The target is the lipopolysaccharide assembly protein from Hydrogenivirga, possibly a single domain of it.

Target sequence: MRVIPLALALYFSLVFSEPFCIKGVENDTREPYLNYALLKTVEKAVLEIGGELRCEGDAKGILIRIKNFKETPIAYTPQQRVSSYNLNLSFEVVVGDRSFSLSGVVPYSLVSGGLGDIPRRRAIDDLLDKIYLDLLQNLRR

Starting binder sequence: QYDIEEMAREVLDIYLKYEPDVSEDDRDYIFSQIKDFIEFALRYNEEELADNFFPNNEYVRELLRELLRRAQ

This is the structural model for those sequences.
Amino acid sequence: MRVIPLALALYFSLVFSEPFCIKGVENDTREPYLNYALLKTVEKAVLEIGGELRCEGDAKGILIRIKNFKETPIAYTPQQRVSSYNLNLSFEVVVGDRSFSLSGVVPYSLVSGGLGDIPRRRAIDDLLDKIYLDLLQNLRR
Amino acid sequence: QYDIEEMAREVLDIYLKYEPDVSEDDRDYIFSQIKDFIEFALRYNEEELADNFFPNNEYVRELLRELLRRAQ
């Protein structure tokens, strides 16, 4: 534990941040990684707009609802195995008494016929990176 | 406290035993992702998130849970 002067800590406590509490992710899809990826992305966005994350009385609740997660084959190998997908993700963010929806599409390819775990993770991360500015703009509203 | 880079390397070493054909670029990717996950999970005391991060490999998942538990 690092020692911080009490006066300095009290000063930072008085400069303030709107409190948010991320309540969770409603995920009925077959991809559990989306829970972590969305939590991390929304945490980053809340902090970037100057918010504070804490789950106490007056905190504005955030609930994330995955609306669509779909992988559509777009290319095949000569052995008729899928070699590329279009990944569709859409989700709703409920913030306090309002909500907004975000969606995106990214293609991804399976390298040398691998299992697809890492390519799919990269695709999810890429999609969230591409819509991140929209997330910030909607959270600021 | 624990060294997050050492923790992530332990997890990566076990991951690579089950995924030996992972490219060098993908290895760097997953190593970075493991580090980011450990930082996130420790901040929120949420070892249960390991189930979301490595759903398909019980040995990697359980190592990750144990390392997170020790660091808390």

All structures and effects here are computed by comparing predicted interfaces, and none is measured.

## Candidate 1

Problem: In the starting binder, our first baseline, Arg43 forms a salt bridge with target Glu43. Binder Asn52 touches target Asn35 and shares a backbone hydrogen bond with target Tyr33. Is Arg43Leu with Asn52Val an upgrade?

Solution: No, a large predicted downgrade. Leu43 finds no steady partner, and Val52 rests against target Pro32 instead. Losing polar links at both sites probably explains it.

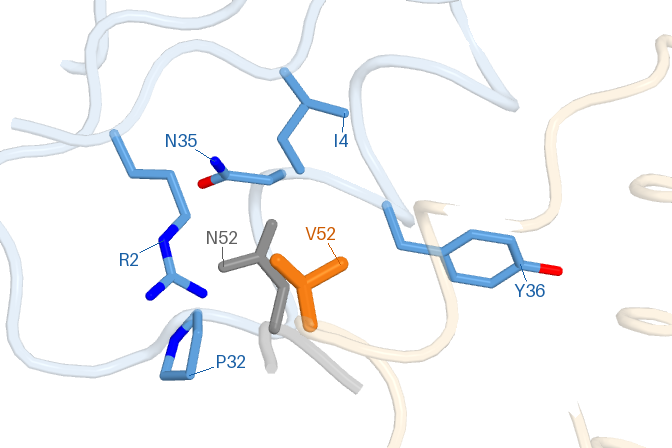
Asn52Val near target Pro32 and Asn35, with the old side chain gray, the new one orange and target residues blue. These views use one predicted model apiece and draw its polar contacts as dashes; some don't hold up in repeat predictions, and the text doesn't count them.

## Candidate 2

Problem: Binder Gln33 hydrogen-bonds to target Tyr33, while binder Asp51 grazes target Pro32. Do Gln33Leu and Asp51Trp make the binder less effective?

Solution: Yes, far less in the prediction, which cannot place it reliably. Leucine's side chain cannot hydrogen-bond, and tryptophan may crowd the interface's edge.

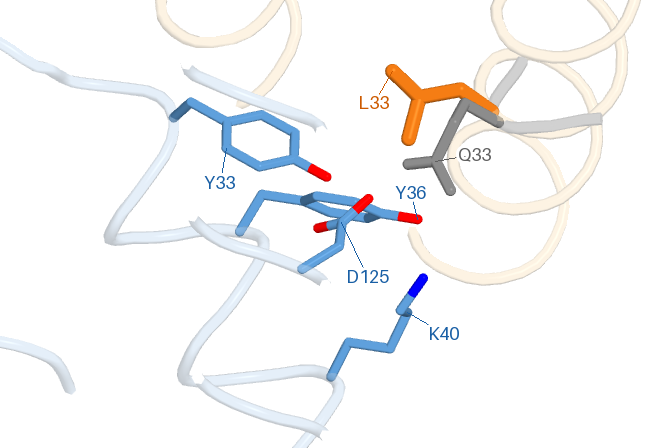
Gln33Leu near target Tyr33 and Asp125.

## Candidate 3

Problem: Binder Tyr29 lies against target Ile118, Arg121 and Arg122 and hydrogen-bonds to Asp125. Binder Tyr44 touches and hydrogen-bonds to target Glu43. Is Tyr29Asn with Tyr44Leu likely to gain or lose affinity?

Solution: It is predicted to lose a great deal, and no trustworthy complex emerges. Neither replacement offers tyrosine's broad ring and far-reaching hydroxyl, which may be why.

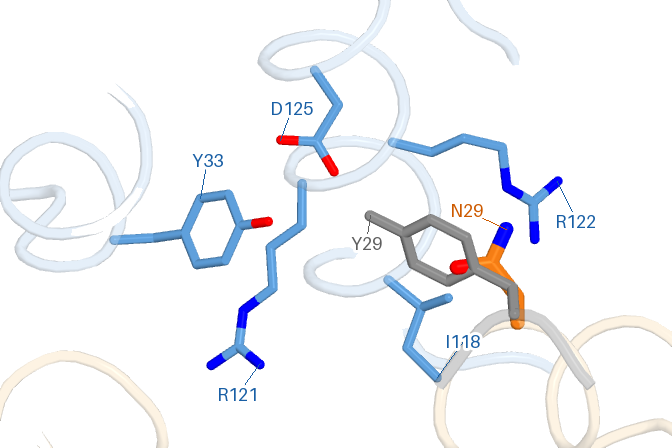
Tyr29Asn near target Ile118, Arg121, Arg122 and Asp125.

## Candidate 4

Problem: Binder Asn56, in a loop, and Glu62, in the fourth helix, have no steady target partners. Asn56Tyr with Glu62Asp: keep or toss?

Solution: Keep; predicted binding improves, and both mutations enter the baseline. Tyr56 hydrogen-bonds to target Glu31, while binder Tyr15 and Glu19 gain contacts around target Leu115. Asp62 makes no steady contact, so tyrosine's reach is the likelier cause, though untested alone.

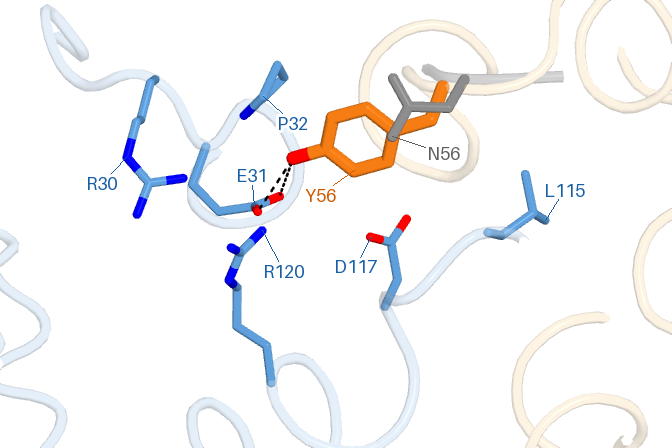
Asn56Tyr near target Arg30, Glu31 and Pro32.

## Candidate 5

Problem: Binder Tyr15 touches target Leu115 and Ile118. Binder Asp26 also touches Ile118 and forms a salt bridge with target Arg122. How do Tyr15Asn and Asp26Arg affect binding strength?

Solution: Predicted strength drops sharply, and the binder's position becomes uncertain. Arg26 would face a like charge, and Asn15 would cover the hydrophobic patch poorly.

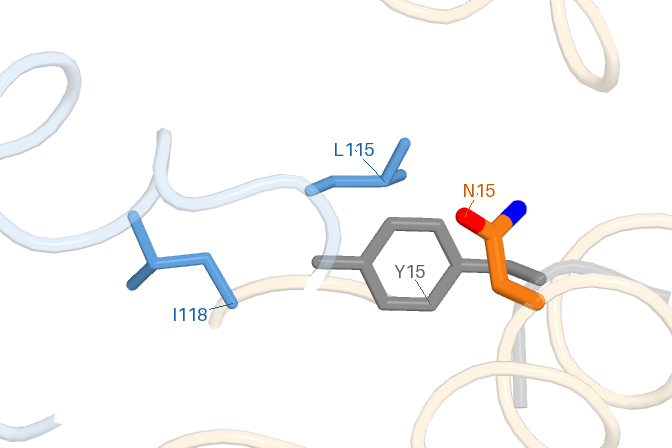
Tyr15Asn, overlaid on the baseline pose, near target Leu115 and Ile118.

## Candidate 6

Problem: Binder Phe40 spans target Tyr36, Leu39, Lys40 and Glu43, and binder Tyr56 hydrogen-bonds to target Glu31. Does binding rise after Phe40Leu and Tyr56Gln?

Solution: No, predicted binding falls steeply. Leu40 retains only target Leu39 and Lys40, and Gln56 merely brushes target Asp117. Both seem too small to replace the rings.

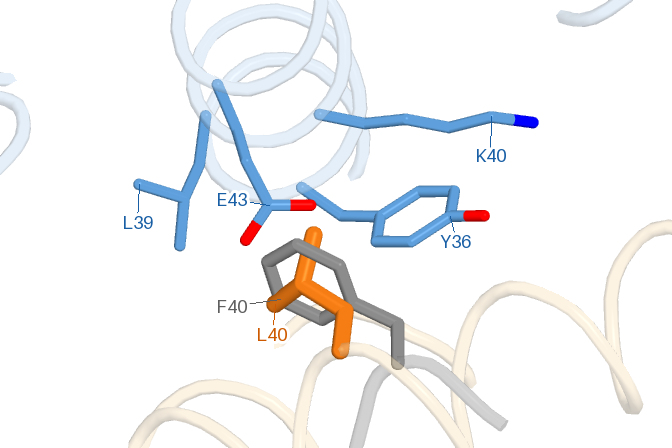
Phe40Leu near target Tyr36, Leu39, Lys40 and Glu43.

## Candidate 7

Problem: Binder Asp36 forms a salt bridge with target Lys40, which binder Phe40 also touches. Is Asp36Ala with Phe40Leu an upgrade?

Solution: No, a severe predicted downgrade, with no dependable docking. Alanine removes the charge pair, and a second setback with Leu40 suggests, without isolating it, that the ring matters.

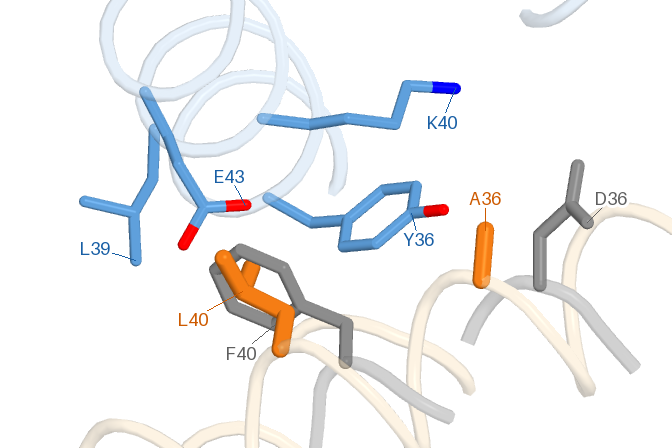
Phe40Leu and Asp36Ala near target Tyr36 and Lys40.

## Candidate 8

Problem: Binder Phe37 rests on target Tyr36, and binder Tyr44 hydrogen-bonds to target Glu43. Do Phe37Trp and Tyr44Asp make the binder less effective?

Solution: Yes, far less as modelled, and the complex is unreliable. Tryptophan may be too bulky, while aspartate would bring negative charge toward target Glu43.

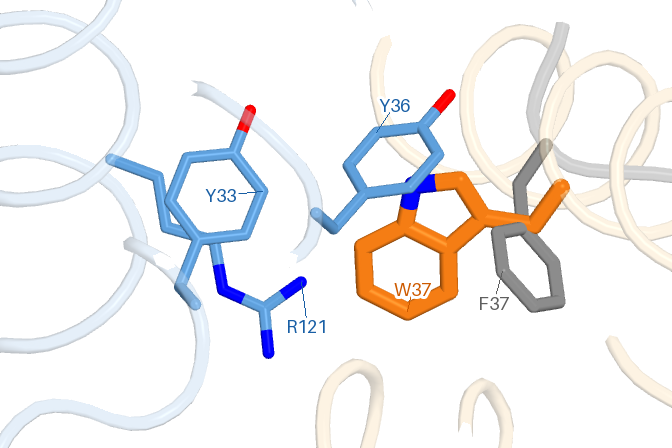
Phe37Trp near target Tyr33, Tyr36 and Arg121.

## Candidate 9

Problem: Binder Arg27 has no steady target contact, while binder Asn52 meets target Asn35 and the Tyr33 backbone. Is Arg27Gln with Asn52Asp likely to gain or lose affinity?

Solution: It is predicted to gain, and both mutations join the baseline. Asp52 keeps those contacts, hydrogen-bonds to target Asn35 and touches Pro32, while binder Leu49 reaches target Leu39. A similarly shaped but stronger hydrogen-bond acceptor plausibly helps, though Gln27, still without a partner, may contribute.

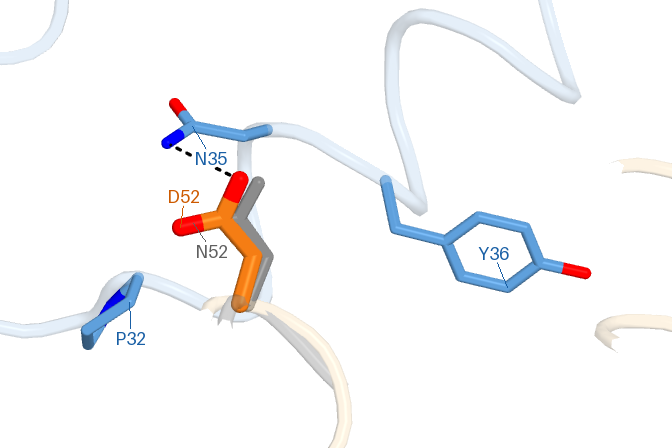
Asn52Asp near target Pro32, Asn35 and Tyr36.

## Candidate 10

Problem: Neither binder Asp21, in a loop, nor Arg65, in the fourth helix, steadily touches the target. Asp21Gly with Arg65Leu: keep or toss?

Solution: Toss; predicted binding worsens. Gly21 skims target Gly113 and Gly114, and Leu65 stays uninvolved. Binder Arg43 and Tyr44 lose their polar links to target Glu43, a distant effect the local contacts do not explain.

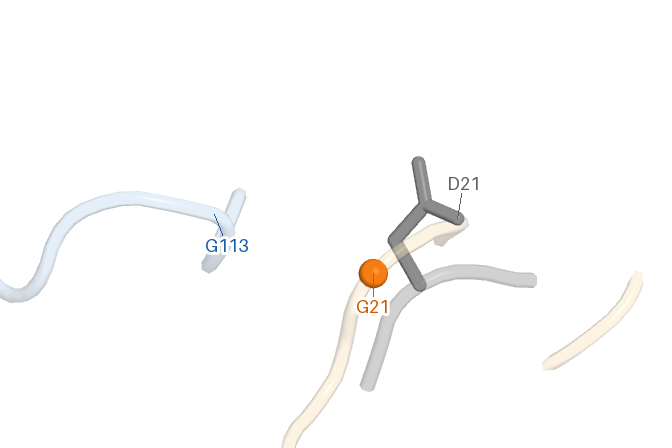
Asp21Gly near target Gly113.

## Candidate 11

Problem: Binder Gln33 hydrogen-bonds to target Tyr33, and binder Leu68 has no steady target partner. How do Gln33Lys and Leu68Ile affect binding strength?

Solution: Predicted strength increases, so the baseline takes both. Lys33 forms a salt bridge with target Asp125, while Ile68 makes no steady contact. Binder Val22 and Ile30 gain contact with target Ile118, and binder Phe54 with target Arg121. The new charge pair may draw this region together, outweighing binder Asp36's lost bridge to target Lys40.

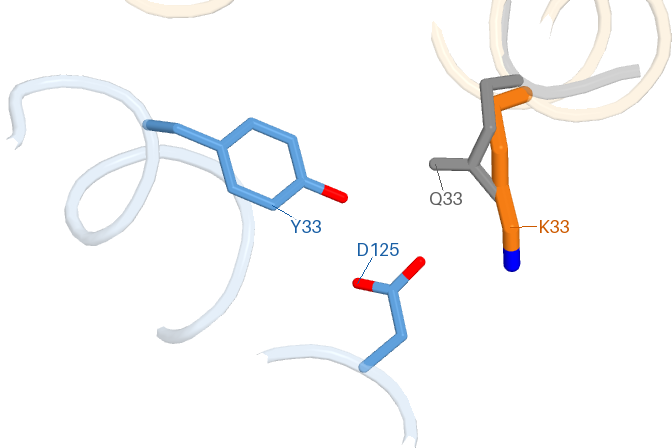
Gln33Lys near target Tyr33 and Asp125.

## Candidate 12

Problem: Binder Tyr29 covers target Ile118, Arg121 and Arg122 and bonds to Asp125, while binder Asp52 engages target Pro32, Tyr33 and Asn35. Does binding rise after Tyr29Leu and Asp52Phe?

Solution: No, predicted binding plunges, leaving no credible arrangement. Both side chains lose their hydrogen-bonding groups, and phenylalanine may not fit where aspartate does.

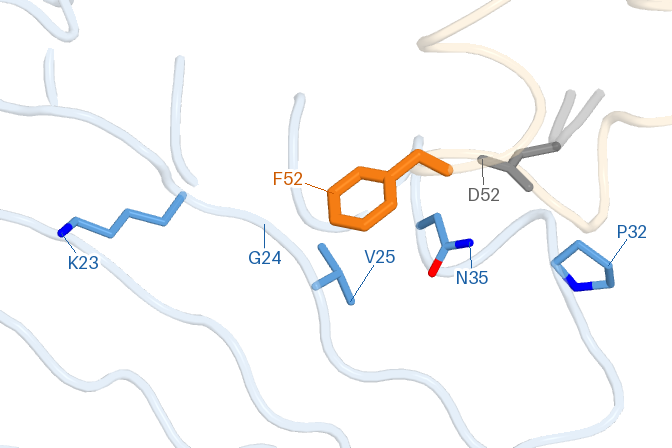
Asp52Phe, overlaid on the baseline pose, near target Pro32 and Asn35.

## Candidate 13

Problem: Binder Tyr15 leans on target Ile118, and binder Glu19 grazes target Leu115 and Gly116. Is Tyr15Ala with Glu19Phe an upgrade?

Solution: No, a large predicted downgrade. Neither new residue holds a contact, and binder Ile30 leaves target Ile118 and Arg121. Removing the tyrosine probably loosens this cluster, and Phe19 does not compensate.

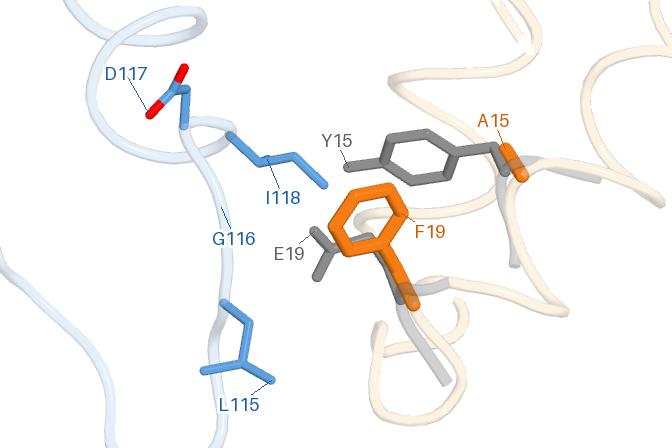
Glu19Phe and Tyr15Ala near target Leu115 and Ile118.

## Candidate 14

Problem: Binder Leu49 touches target Leu39, and binder Pro55 sits against target Pro32. Do Leu49Met and Pro55Ile make the binder less effective?

Solution: Yes, much less in the prediction. The binder shifts: Met49 only brushes target Leu39, Ile55 skims target Ile118 and Arg121, and binder Tyr15 and Val22 leave Ile118. Proline's rigidity may help set the loop's position.

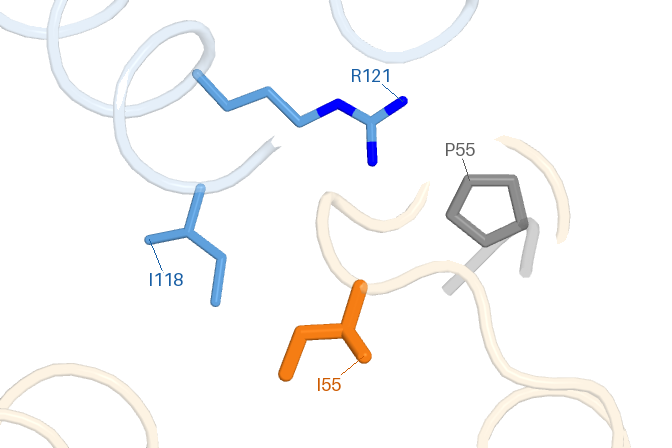
Pro55Ile near target Ile118 and Arg121, with the old binder overlaid on the new pose.

## Candidate 15

Problem: Binder Tyr29 spans target Ile118, Arg121, Arg122 and Asp125, whereas binder Asp36 now just grazes target Tyr36. Is Tyr29Gln with Asp36Gln likely to gain or lose affinity?

Solution: A heavy loss is predicted, with no convincing placement. Tyr29 has much more contact to lose, making its missing ring the likelier cause.

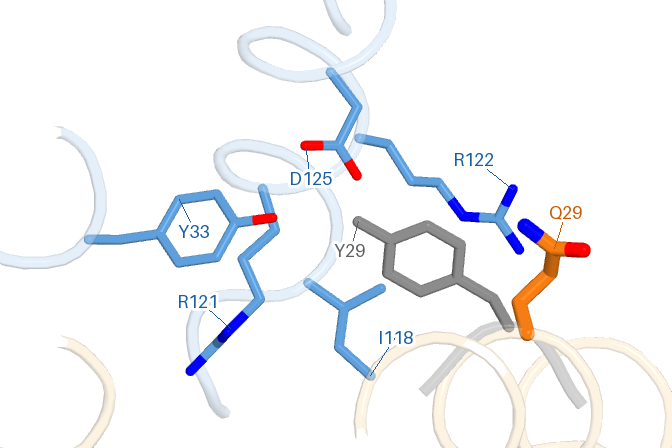
Tyr29Gln, overlaid on the baseline pose, near target Ile118, Arg121, Arg122 and Asp125.

## Candidate 16

Problem: Binder Asp36 lightly touches target Tyr36, and binder Leu49 rests on target Leu39. Asp36Asn with Leu49Tyr: keep or toss?

Solution: Toss; predicted binding worsens greatly. Asn36 remains marginal. Tyr49 reaches target Tyr36 as well as Leu39, but binder Asp52 loses target Pro32 and its backbone bond to Tyr33. The larger ring may wedge the surfaces apart.

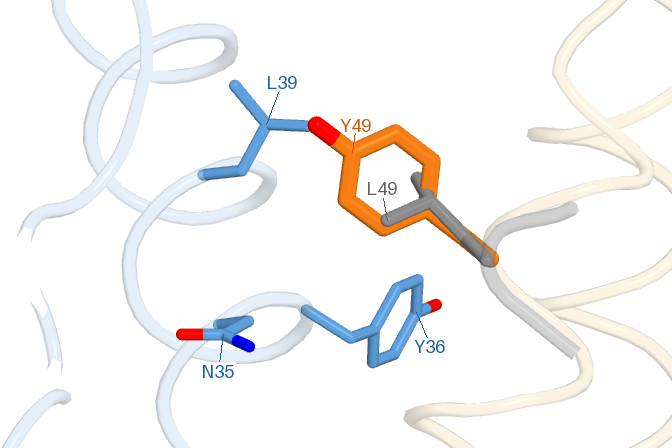
Leu49Tyr near target Asn35, Tyr36 and Leu39.

## Candidate 17

Problem: Binder Tyr44 hydrogen-bonds to target Glu43 and touches target Leu53. Binder Phe53 lies against target Tyr33 and Tyr36, with a backbone hydrogen bond to Arg121. How do Tyr44Glu and Phe53Leu affect binding strength?

Solution: Predicted strength decreases greatly. The binder's new Leu53 keeps the same partners, but Glu44 sits close to target Glu43, making repulsion the leading suspect. Binder Tyr15 and Val22 also lose target Ile118.

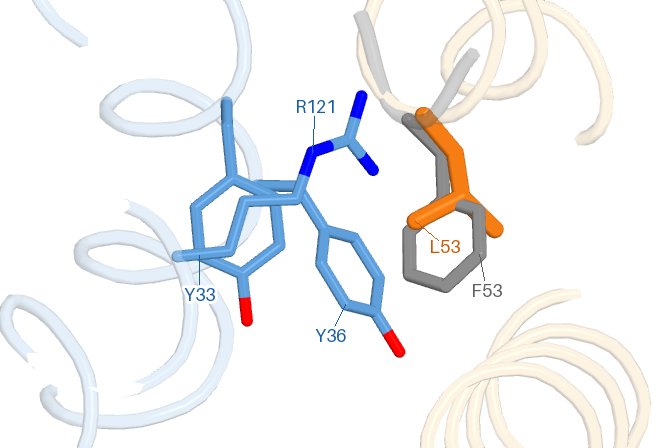
Phe53Leu near target Tyr33, Tyr36 and Arg121.

## Candidate 18

Problem: Binder Ile30 nestles against target Ile118 and Arg121. Binder Arg43 pairs with target Glu43, close to the like-charged Lys40. Does binding rise after Ile30Asp and Arg43Lys?

Solution: No, predicted binding falls steeply, and the docking is doubtful. Lysine preserves the charge, so an acid pressed against target Ile118 is the more plausible problem.

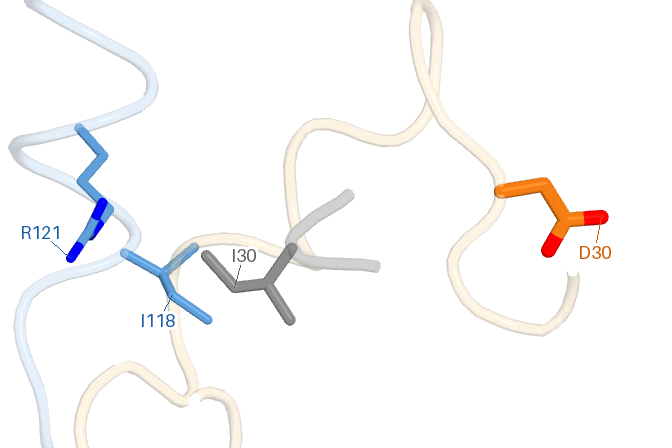
Ile30Asp, overlaid on the baseline pose, near target Ile118 and Arg121.

## Candidate 19

Problem: Binder Tyr29 engages target Ile118, Arg121, Arg122 and Asp125, and binder Tyr44 engages target Glu43 and Leu53. Is Tyr29Asp with Tyr44Arg an upgrade?

Solution: No, a predicted downgrade, though milder than other replacements of these tyrosines. Asp29 forms a salt bridge with target Arg122, and Arg44 forms one with target Glu43 while touching Leu39. Complementary charges seem to repay only part of the rings' lost contact.

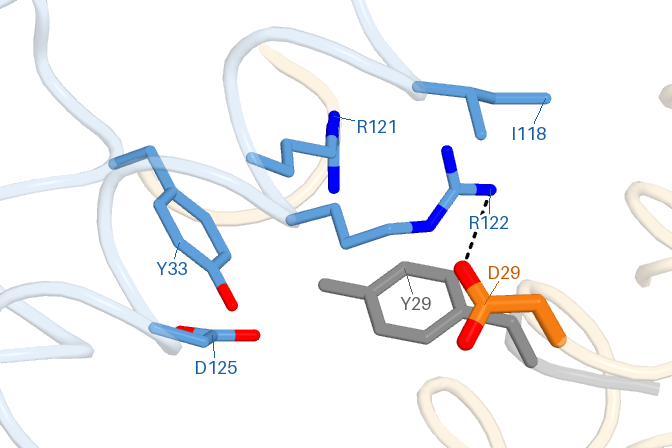
Tyr29Asp near target Ile118, Arg121, Arg122 and Asp125.

## What the predictions favor

Candidate 11 is the best overall, with a confidently modelled interface and far better predicted binding than the start. It carries Arg27Gln, Gln33Lys, Asn52Asp, Asn56Tyr, Glu62Asp and Leu68Ile.

Final binder sequence: QYDIEEMAREVLDIYLKYEPDVSEDDQDYIFSKIKDFIEFALRYNEEELADDFFPYNEYVRDLLRELIRRAQ

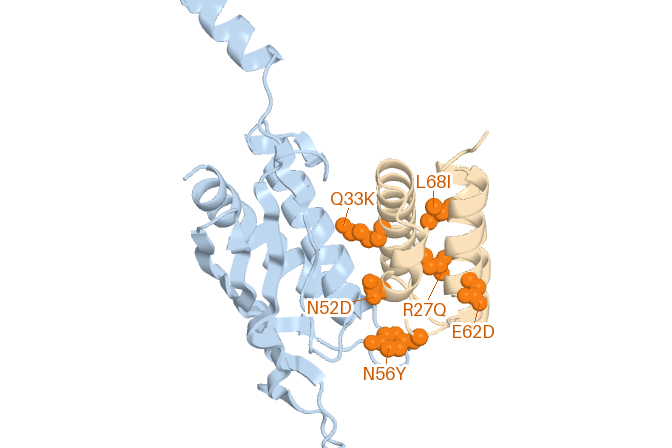
The final complex, with the target pale blue, the binder pale orange and mutated side chains as orange spheres.

Because mutations come in pairs, each position's role is inferred. Around target Ile118 and Arg121, the predictions favor cover from binder Tyr15, Val22, Tyr29, Ile30 and Phe54, bordered by opposite charges: binder Asp26 for target Arg122 and binder Lys33 for target Asp125.

Along the target helix bearing Tyr33, Tyr36 and Leu39, they favor binder rings at 37, 40 and 53 and leucine at 49. Target Glu43 suits binder Arg43 and Tyr44. Near target Pro32 and Asn35, they favor a small acceptor at binder position 52 and proline at 55. Binder Tyr56 accompanies a predicted gain, although its bond to target Glu31 is not among the final contacts.

The predictions argue against shrinking the binder's contacting rings, adding bulk at 37, 49 or 52, placing acids at 30 or 44, and facing target Arg122 with a positive charge.